This site on a Campylobacter metallophosphoesterase family protein posed a mixed chemical problem. Its strands offered backbone groups in need of hydrogen-bond partners, a helix presented aromatic side chains to be covered, and polar and charged residues lay around both. A 67-residue minibinder had to suit all of these at once.

Target sequence, possibly a single domain of the protein: MRILRATNLHYNKSWFKFIKNLESNFDTVCITGDFIDAFDQAGIAPQIAYVSEWLAIFNKSVFVCSGNHDVGLAYEQEWLNDIPNIYADNAVKEISGVKFGCAPYLKPNYAKFAQCDVLLSHVPPAYTKASV

Starting binder: RRIRVRPLSREEAEAGLRASGFDVEEGLRRIRNVKLAVRLDGRTVVSKNAAALSDDRDLELLVVDVD

Computed backbone of the complex, before any changes:
């Protein structure tokens, strides 16, 4: 299985086009959050509508998790989970023998994902090392 | 189970950047090939780089191969 992992989109429509154009080279697409530009507060609802439509057009399996820009008081709760035909926050799904888990940005329960081969998370778990 | 991670190759990125209306050299400068797929308790965690949790707007990409 060949996975394209992306993050840090921040409502950049050129990055959305780029990722969609890469889809055919991969079996699965995993996006670990930051779909939304949270600094454009007046534009949150239009951004959610655009991203929701964009995620629904993929032909491959899509797994996502929320990032810090994808949550807020002006947002519908868990809007990523309202998108048809994708796997989003708190999902656990096996495809071709690979178990995927999607950890939400807010209050992740990592024990739920203990049996997953691949865990999507916006932030590293507390004791993982990041390379500089 | 075997899991390998690598950056997107220049060849893989170049065609996609052109098809998306990017200047290729500008697009390549704005793609971070981030290697954050870390092993934790026998699983691979695919997450944003902790050093890249700033509000920078560079795209983070990674290719993950699972056997």
């Amino acid at each position: 299985m060949r996975i394209l992992r992306a993050t840090n989109l921040h409502y950049n429509k050129s990055w959305f086009k780029f990722i969609k154009n890469l889809e055919s080279n991969f079996d699965t697409v995993c996006i670990t959050g930051d779909f939304i530009d949270a600094f454009d507060q007046a534009g949150i609802a239009p951004q959610i509508a655009y991203v929701s439509e964009w995620l629904a057009i993929f032909n491959k399996s899509v797994f996502v998790c929320s990032g810090n820009h994808d949550v807020g008081l002006a947002y519908e709760q868990e809007w990523l989970n309202d998108i048809p035909n994708i796997y989003a926050d708190n999902a656990v799904k096996e495809i071709s023998g690979v178990k995927f888990g999607c950890a939400p940005y807010l209050k992740p329960n990592y024990a739920k994902f203990a049996q997953c081969d691949v865990l999507l998370s916006h932030v590293p778990p507390a004791y993982t090392k990041a390379s500089v | 189970r075997r899991i390998r991670v690598r950056p997107l190759s220049r060849e893989e990125a170049e065609a996609g950047l052109r098809a998306s209306g990017f200047d290729v050299e500008e697009g390549l400068r704005r793609i971070r090939n981030v290697k954050l797929a870390v092993r934790l308790d026998g699983r691979t965690v695919v997450s944003k780089n902790a050093a890249a949790l700033s509000d920078d707007r560079d795209l983070e990409l990674l290719v993950v191969d699972v056997d």

All structures and binding outcomes here were computational estimates, and none was measured. Each variant was compared with the baseline, the best design up to that point. Swaps always refer to the binder.

S20F/D55W was predicted to be strongly deleterious. In the binder's first helix, S20 had lain against target K17 and F18 and hydrogen-bonded to N21 and the F18 backbone, whereas phenylalanine only touched N21. In a binder loop, D55 had contacted target F39, but tryptophan found no stable partner. Both swaps put a large ring in place of a small polar group, and their effects could not be separated.

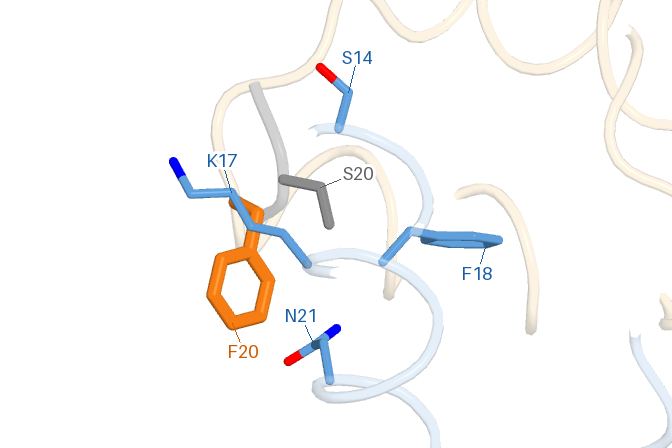
S20F near target S14, K17, F18 and N21, with the old side chain in gray, the new one in orange and target residues in blue. These views use one predicted model apiece and draw its polar contacts as dashes; the text goes by what most predictions agree on, which may be fewer bonds.

F22Q was predicted to be beneficial. This binder loop position rested against target S14 and W15. Glutamine kept that packing and added a hydrogen bond to the S14 backbone, suggesting that this edge of the aromatic patch suited a polar tip. F22Q entered the baseline.

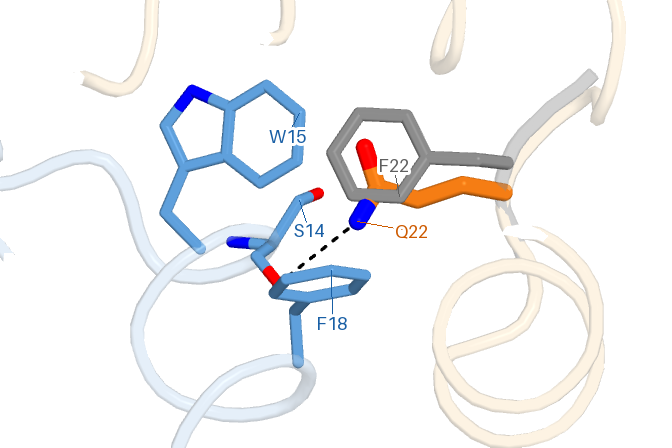
F22Q beside target S14, W15 and F18.

V46L came out neutral in the prediction. On the binder's fourth strand, leucine retained valine's backbone pairing with target L119 and S121 and its packing against R5. It also reached target V118, but that extra contact brought no evident advantage.

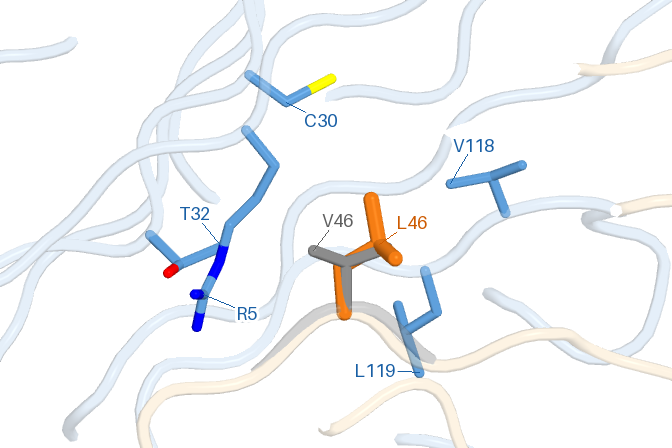
V46L among target R5, C30, T32, V118 and L119.

For L17V/N49Y, the predicted effect was neutral. Shortening binder residue 17, in the first helix, preserved contact with target F18 but gave up W15. Binder loop residue N49 had only grazed target P124, and tyrosine made no lasting contact.

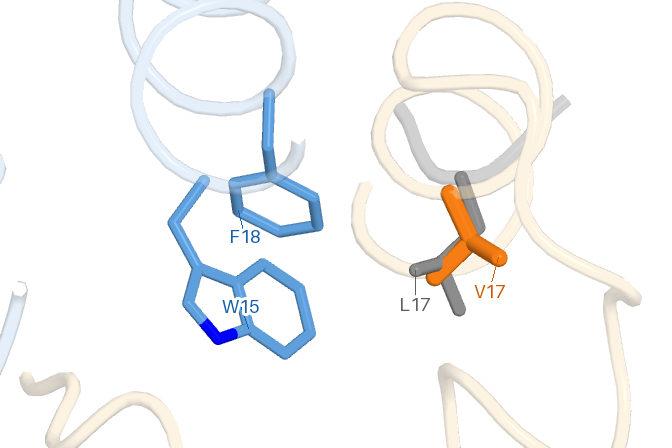
L17V next to target W15 and F18.

L61I was also predicted to be neutral. On the binder's fifth strand, isoleucine stayed against target A6 and traded F18 for L4, apparently an even exchange of hydrophobic partners.

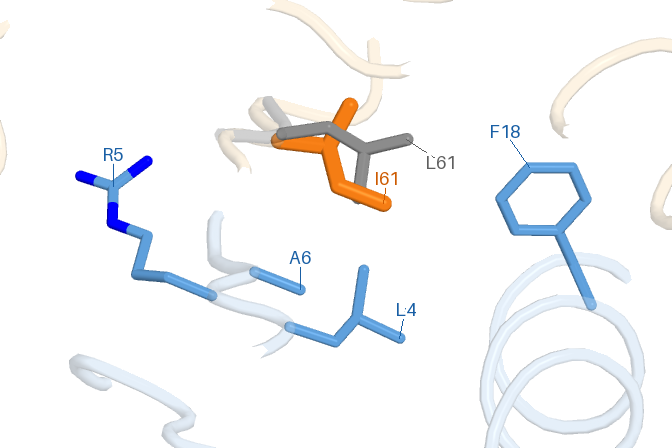
L61I with target L4, R5, A6 and F18.

The prediction for K35P was neutral. The binder's loop lysine had no consistent partner, and proline merely brushed target S131 and V132, so little was at stake at the interface.

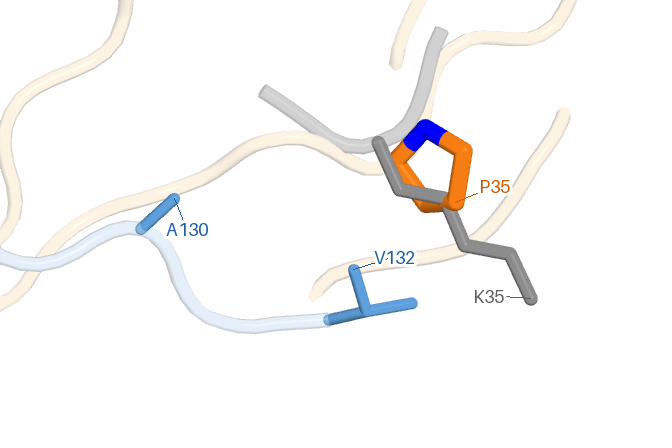
K35P near target A130 and V132.

D56S was predicted to leave binding unchanged. Aspartate in this binder loop had skimmed target N8 and H10. With serine, the backbone hydrogen-bonded to N8, but neighboring binder D55 lost its own bond to that residue, so the interaction seemed simply to shift.

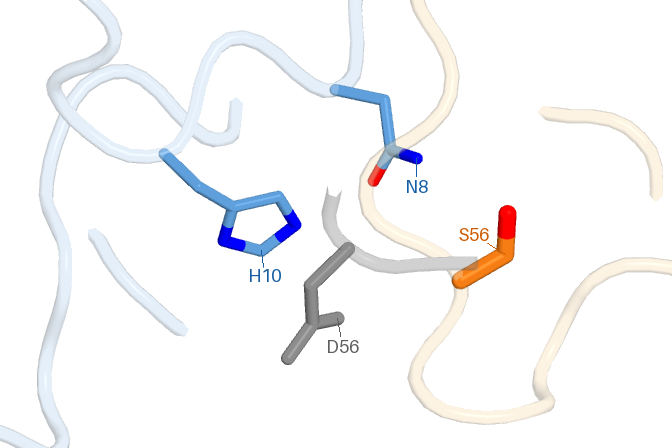
D56S beside target N8 and H10.

Next door, D55N was predicted to be neutral. In this baseline, binder residue 55 met target N8 through a backbone hydrogen bond, which the similarly sized asparagine preserved. The negative charge appeared dispensable.

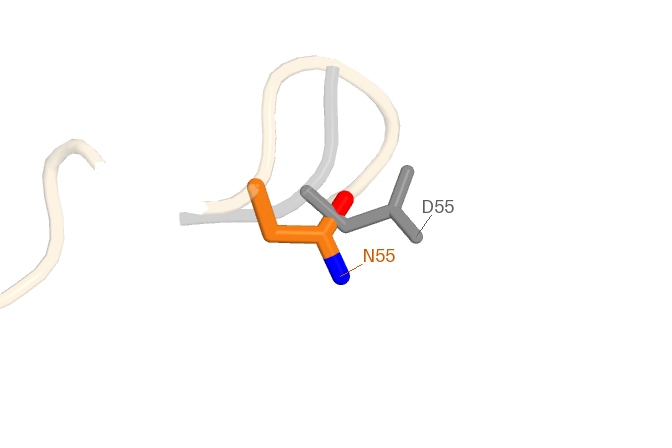
D55N, with no target residue close enough to be drawn.

Together, V46W/K48T had a neutral predicted effect. Tryptophan on the binder strand added contacts with target I3, C30 and V118 but lost backbone pairing with L119. In the following loop, threonine held on to target H122 while giving up lysine's salt bridge to D34, hydrogen bond to N8, packing on T7 and backbone pairing with S121. Hydrophobic gains may have offset polar losses.

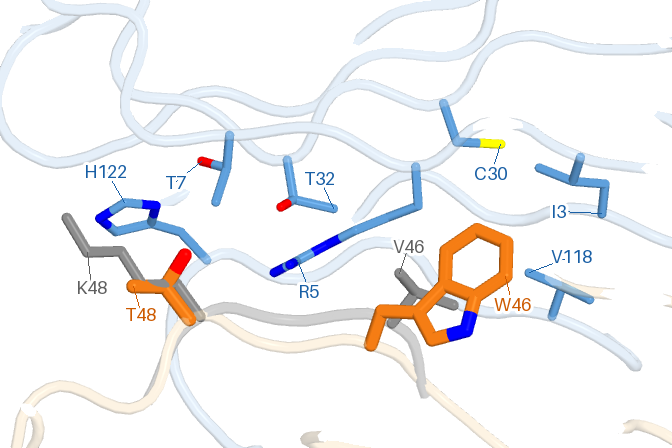
V46W and K48T among target I3, R5, T7, C30, T32, V118 and H122.

L17W was predicted to be strongly deleterious. Tryptophan kept leucine's contacts with target W15 and F18 and added S14, but nearby binder S20 came off F18, A19 lost a backbone hydrogen bond to target N21, and E12 lost a salt bridge to target R2. Since valine had been tolerated, the likely cause was excess bulk displacing the binder helix.

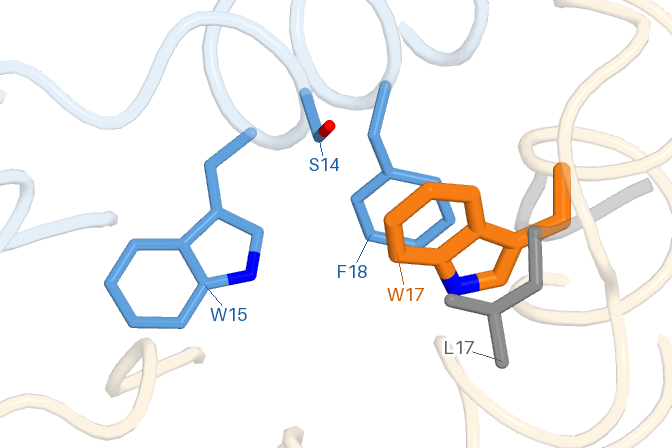
L17W against target S14, W15 and F18.

A neutral outcome was predicted for V38L/V64M. On the binder's third strand, leucine reached target P124 where valine had lacked a steady partner in this baseline. On the fifth, methionine reproduced valine's packing and backbone pairing with target I3. The longer side chains seemed to fit without adding much.

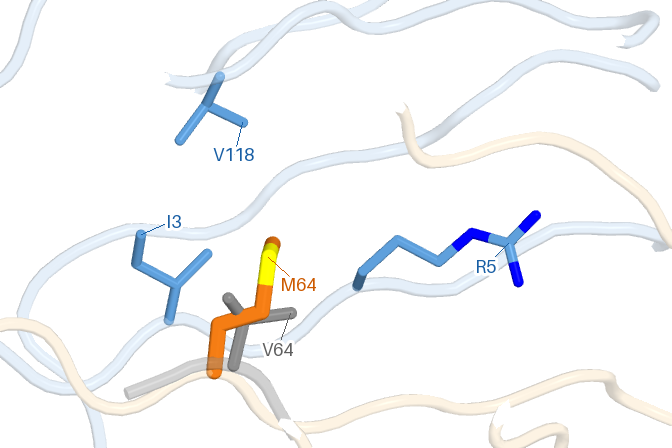
V64M near target I3, R5 and V118.

T44V was predicted to be neutral. This residue on the binder's fourth strand paired with target D117 and L119 through its backbone. Replacing the hydroxyl with a methyl group kept that pairing and created no new contact at the position.

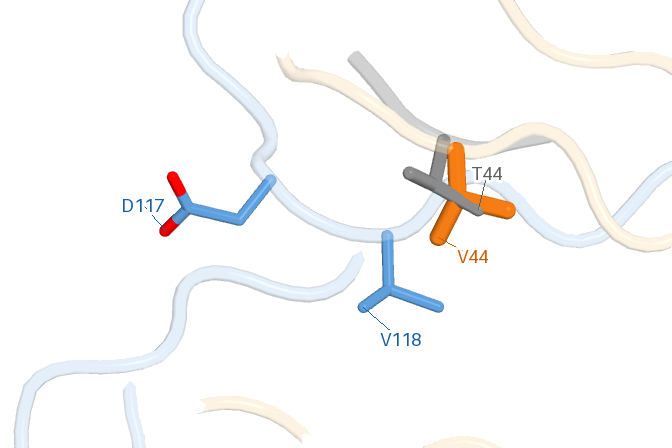
T44V beside target D117 and V118.

The combination T44I/V46L was predicted to be beneficial. Both binder residues kept their backbone pairing, and both now touched target V118, which neither original side chain had done. Fuller hydrophobic cover of V118 was a plausible explanation. V46L alone had been neutral and T44I was never tried alone, so the gain could have come from isoleucine or from the pair. Both swaps joined F22Q in the baseline.

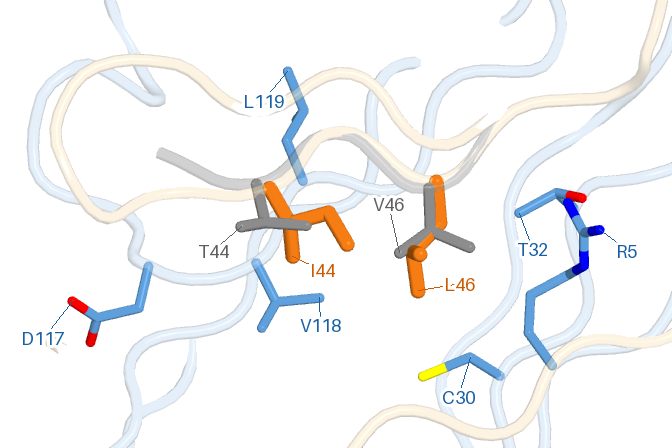
T44I and V46L with target R5, C30, T32, D117, V118 and L119.

Against this baseline, D56L was predicted to be neutral. Leucine kept the aspartate's contact with target H10 and added F39. As serine had also been tolerated, this binder loop position appeared indifferent to side-chain chemistry.

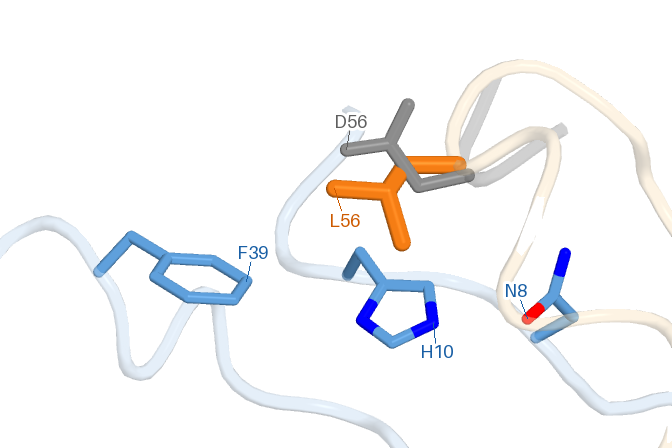
D56L near target N8, H10 and F39.

R30M was predicted to be deleterious. In the binder's second helix, both side chains lay against target W15, while binder Q22 lost its hydrogen bond to the target S14 backbone after the swap. Arginine may have offered the indole ring a cation–π interaction that methionine could not, though the contacts alone did not establish the cause.

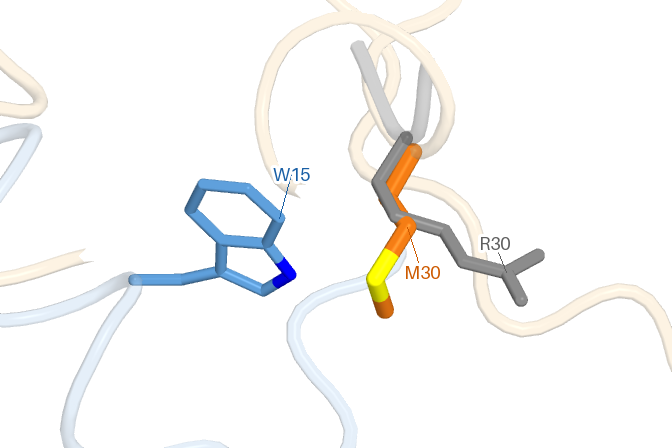
R30M against target W15.

For Q22L, the prediction was deleterious. Leucine still touched target S14 but lost both the hydrogen bond to its backbone and the contact with W15. Phenylalanine had also fared worse than glutamine, supporting the inference that a hydrogen-bonding side chain suited this position better than a purely hydrophobic one.

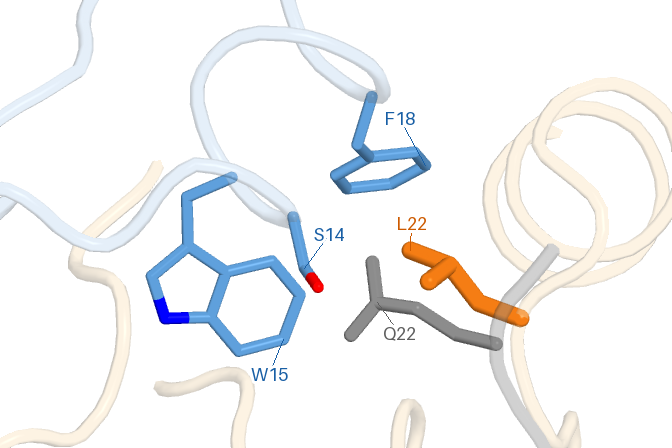
Q22L beside target S14, W15 and F18.

L40I/E60V had a deleterious predicted effect. On the binder's third strand, residue 40 moved from target Y127 to T128. On the fifth, valine kept glutamate's backbone pairing with target T7 and its contacts with T7 and N8, but removed a charge that had formed a salt bridge to target R5 in the starting design. Either swap could have been responsible.

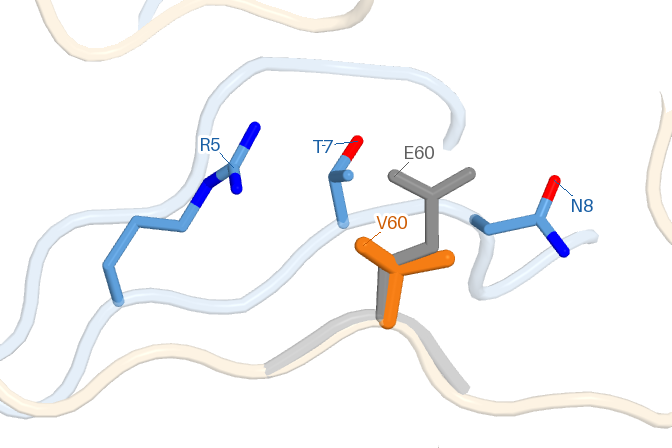
E60V near target R5, T7 and N8.

D55Y was predicted to be deleterious. Tyrosine made no persistent target contact, the backbone hydrogen bond to target N8 disappeared, and binder D56 came away from target H10. Asparagine had been tolerated, while tryptophan had also failed to find a partner, so a large ring probably disturbed the seating of this loop.

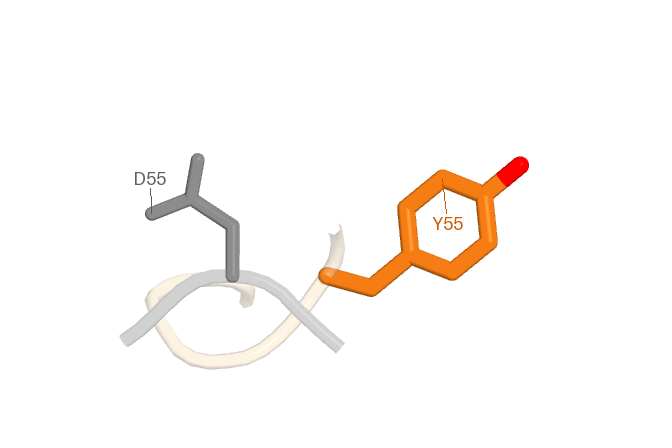
D55Y, with no target residue near enough to appear.

The best design overall carried F22Q/T44I/V46L. It was predicted to bind far better than the starting design, and its interface was modelled with confidence.

Final binder: RRIRVRPLSREEAEAGLRASGQDVEEGLRRIRNVKLAVRLDGRIVLSKNAAALSDDRDLELLVVDVD

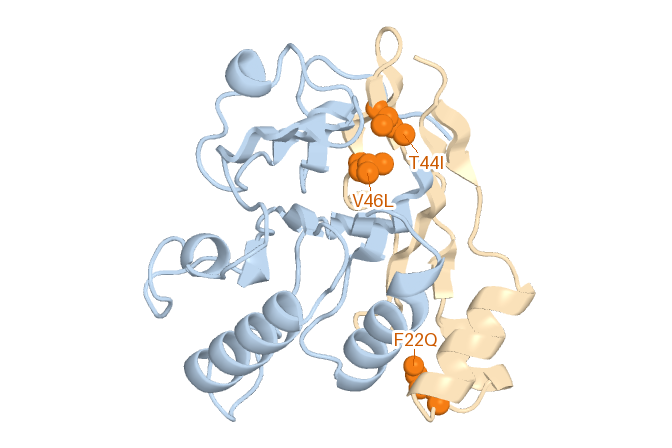
The whole final complex, with the target in pale blue, the binder in pale orange and side chains that differ from the start as orange spheres.

Overall, the predictions favored a binder anchored by backbone pairing, with residues 44, 46 and 48 running along target D117 to H122 and residues 60, 62, 64 and 66 along target T7 to M1. On that framework, they favored isoleucine at binder 44 together with leucine at 46, covering target V118. Around target S14, W15 and F18, they favored a hydrogen-bonding glutamine at binder 22, arginine at 30 and a modest aliphatic side chain at 17, with binder I31 and L59 supplying further packing. Binder 55, near target N8, did best with a small polar residue, whereas 35 and 56 were permissive.

The changes to avoid, by these predictions, were large aromatics at binder 17 or 55, purely hydrophobic residues at 22 and methionine at 30. S20, L40 and E60 were safest left alone, although each had been changed only as part of a pair.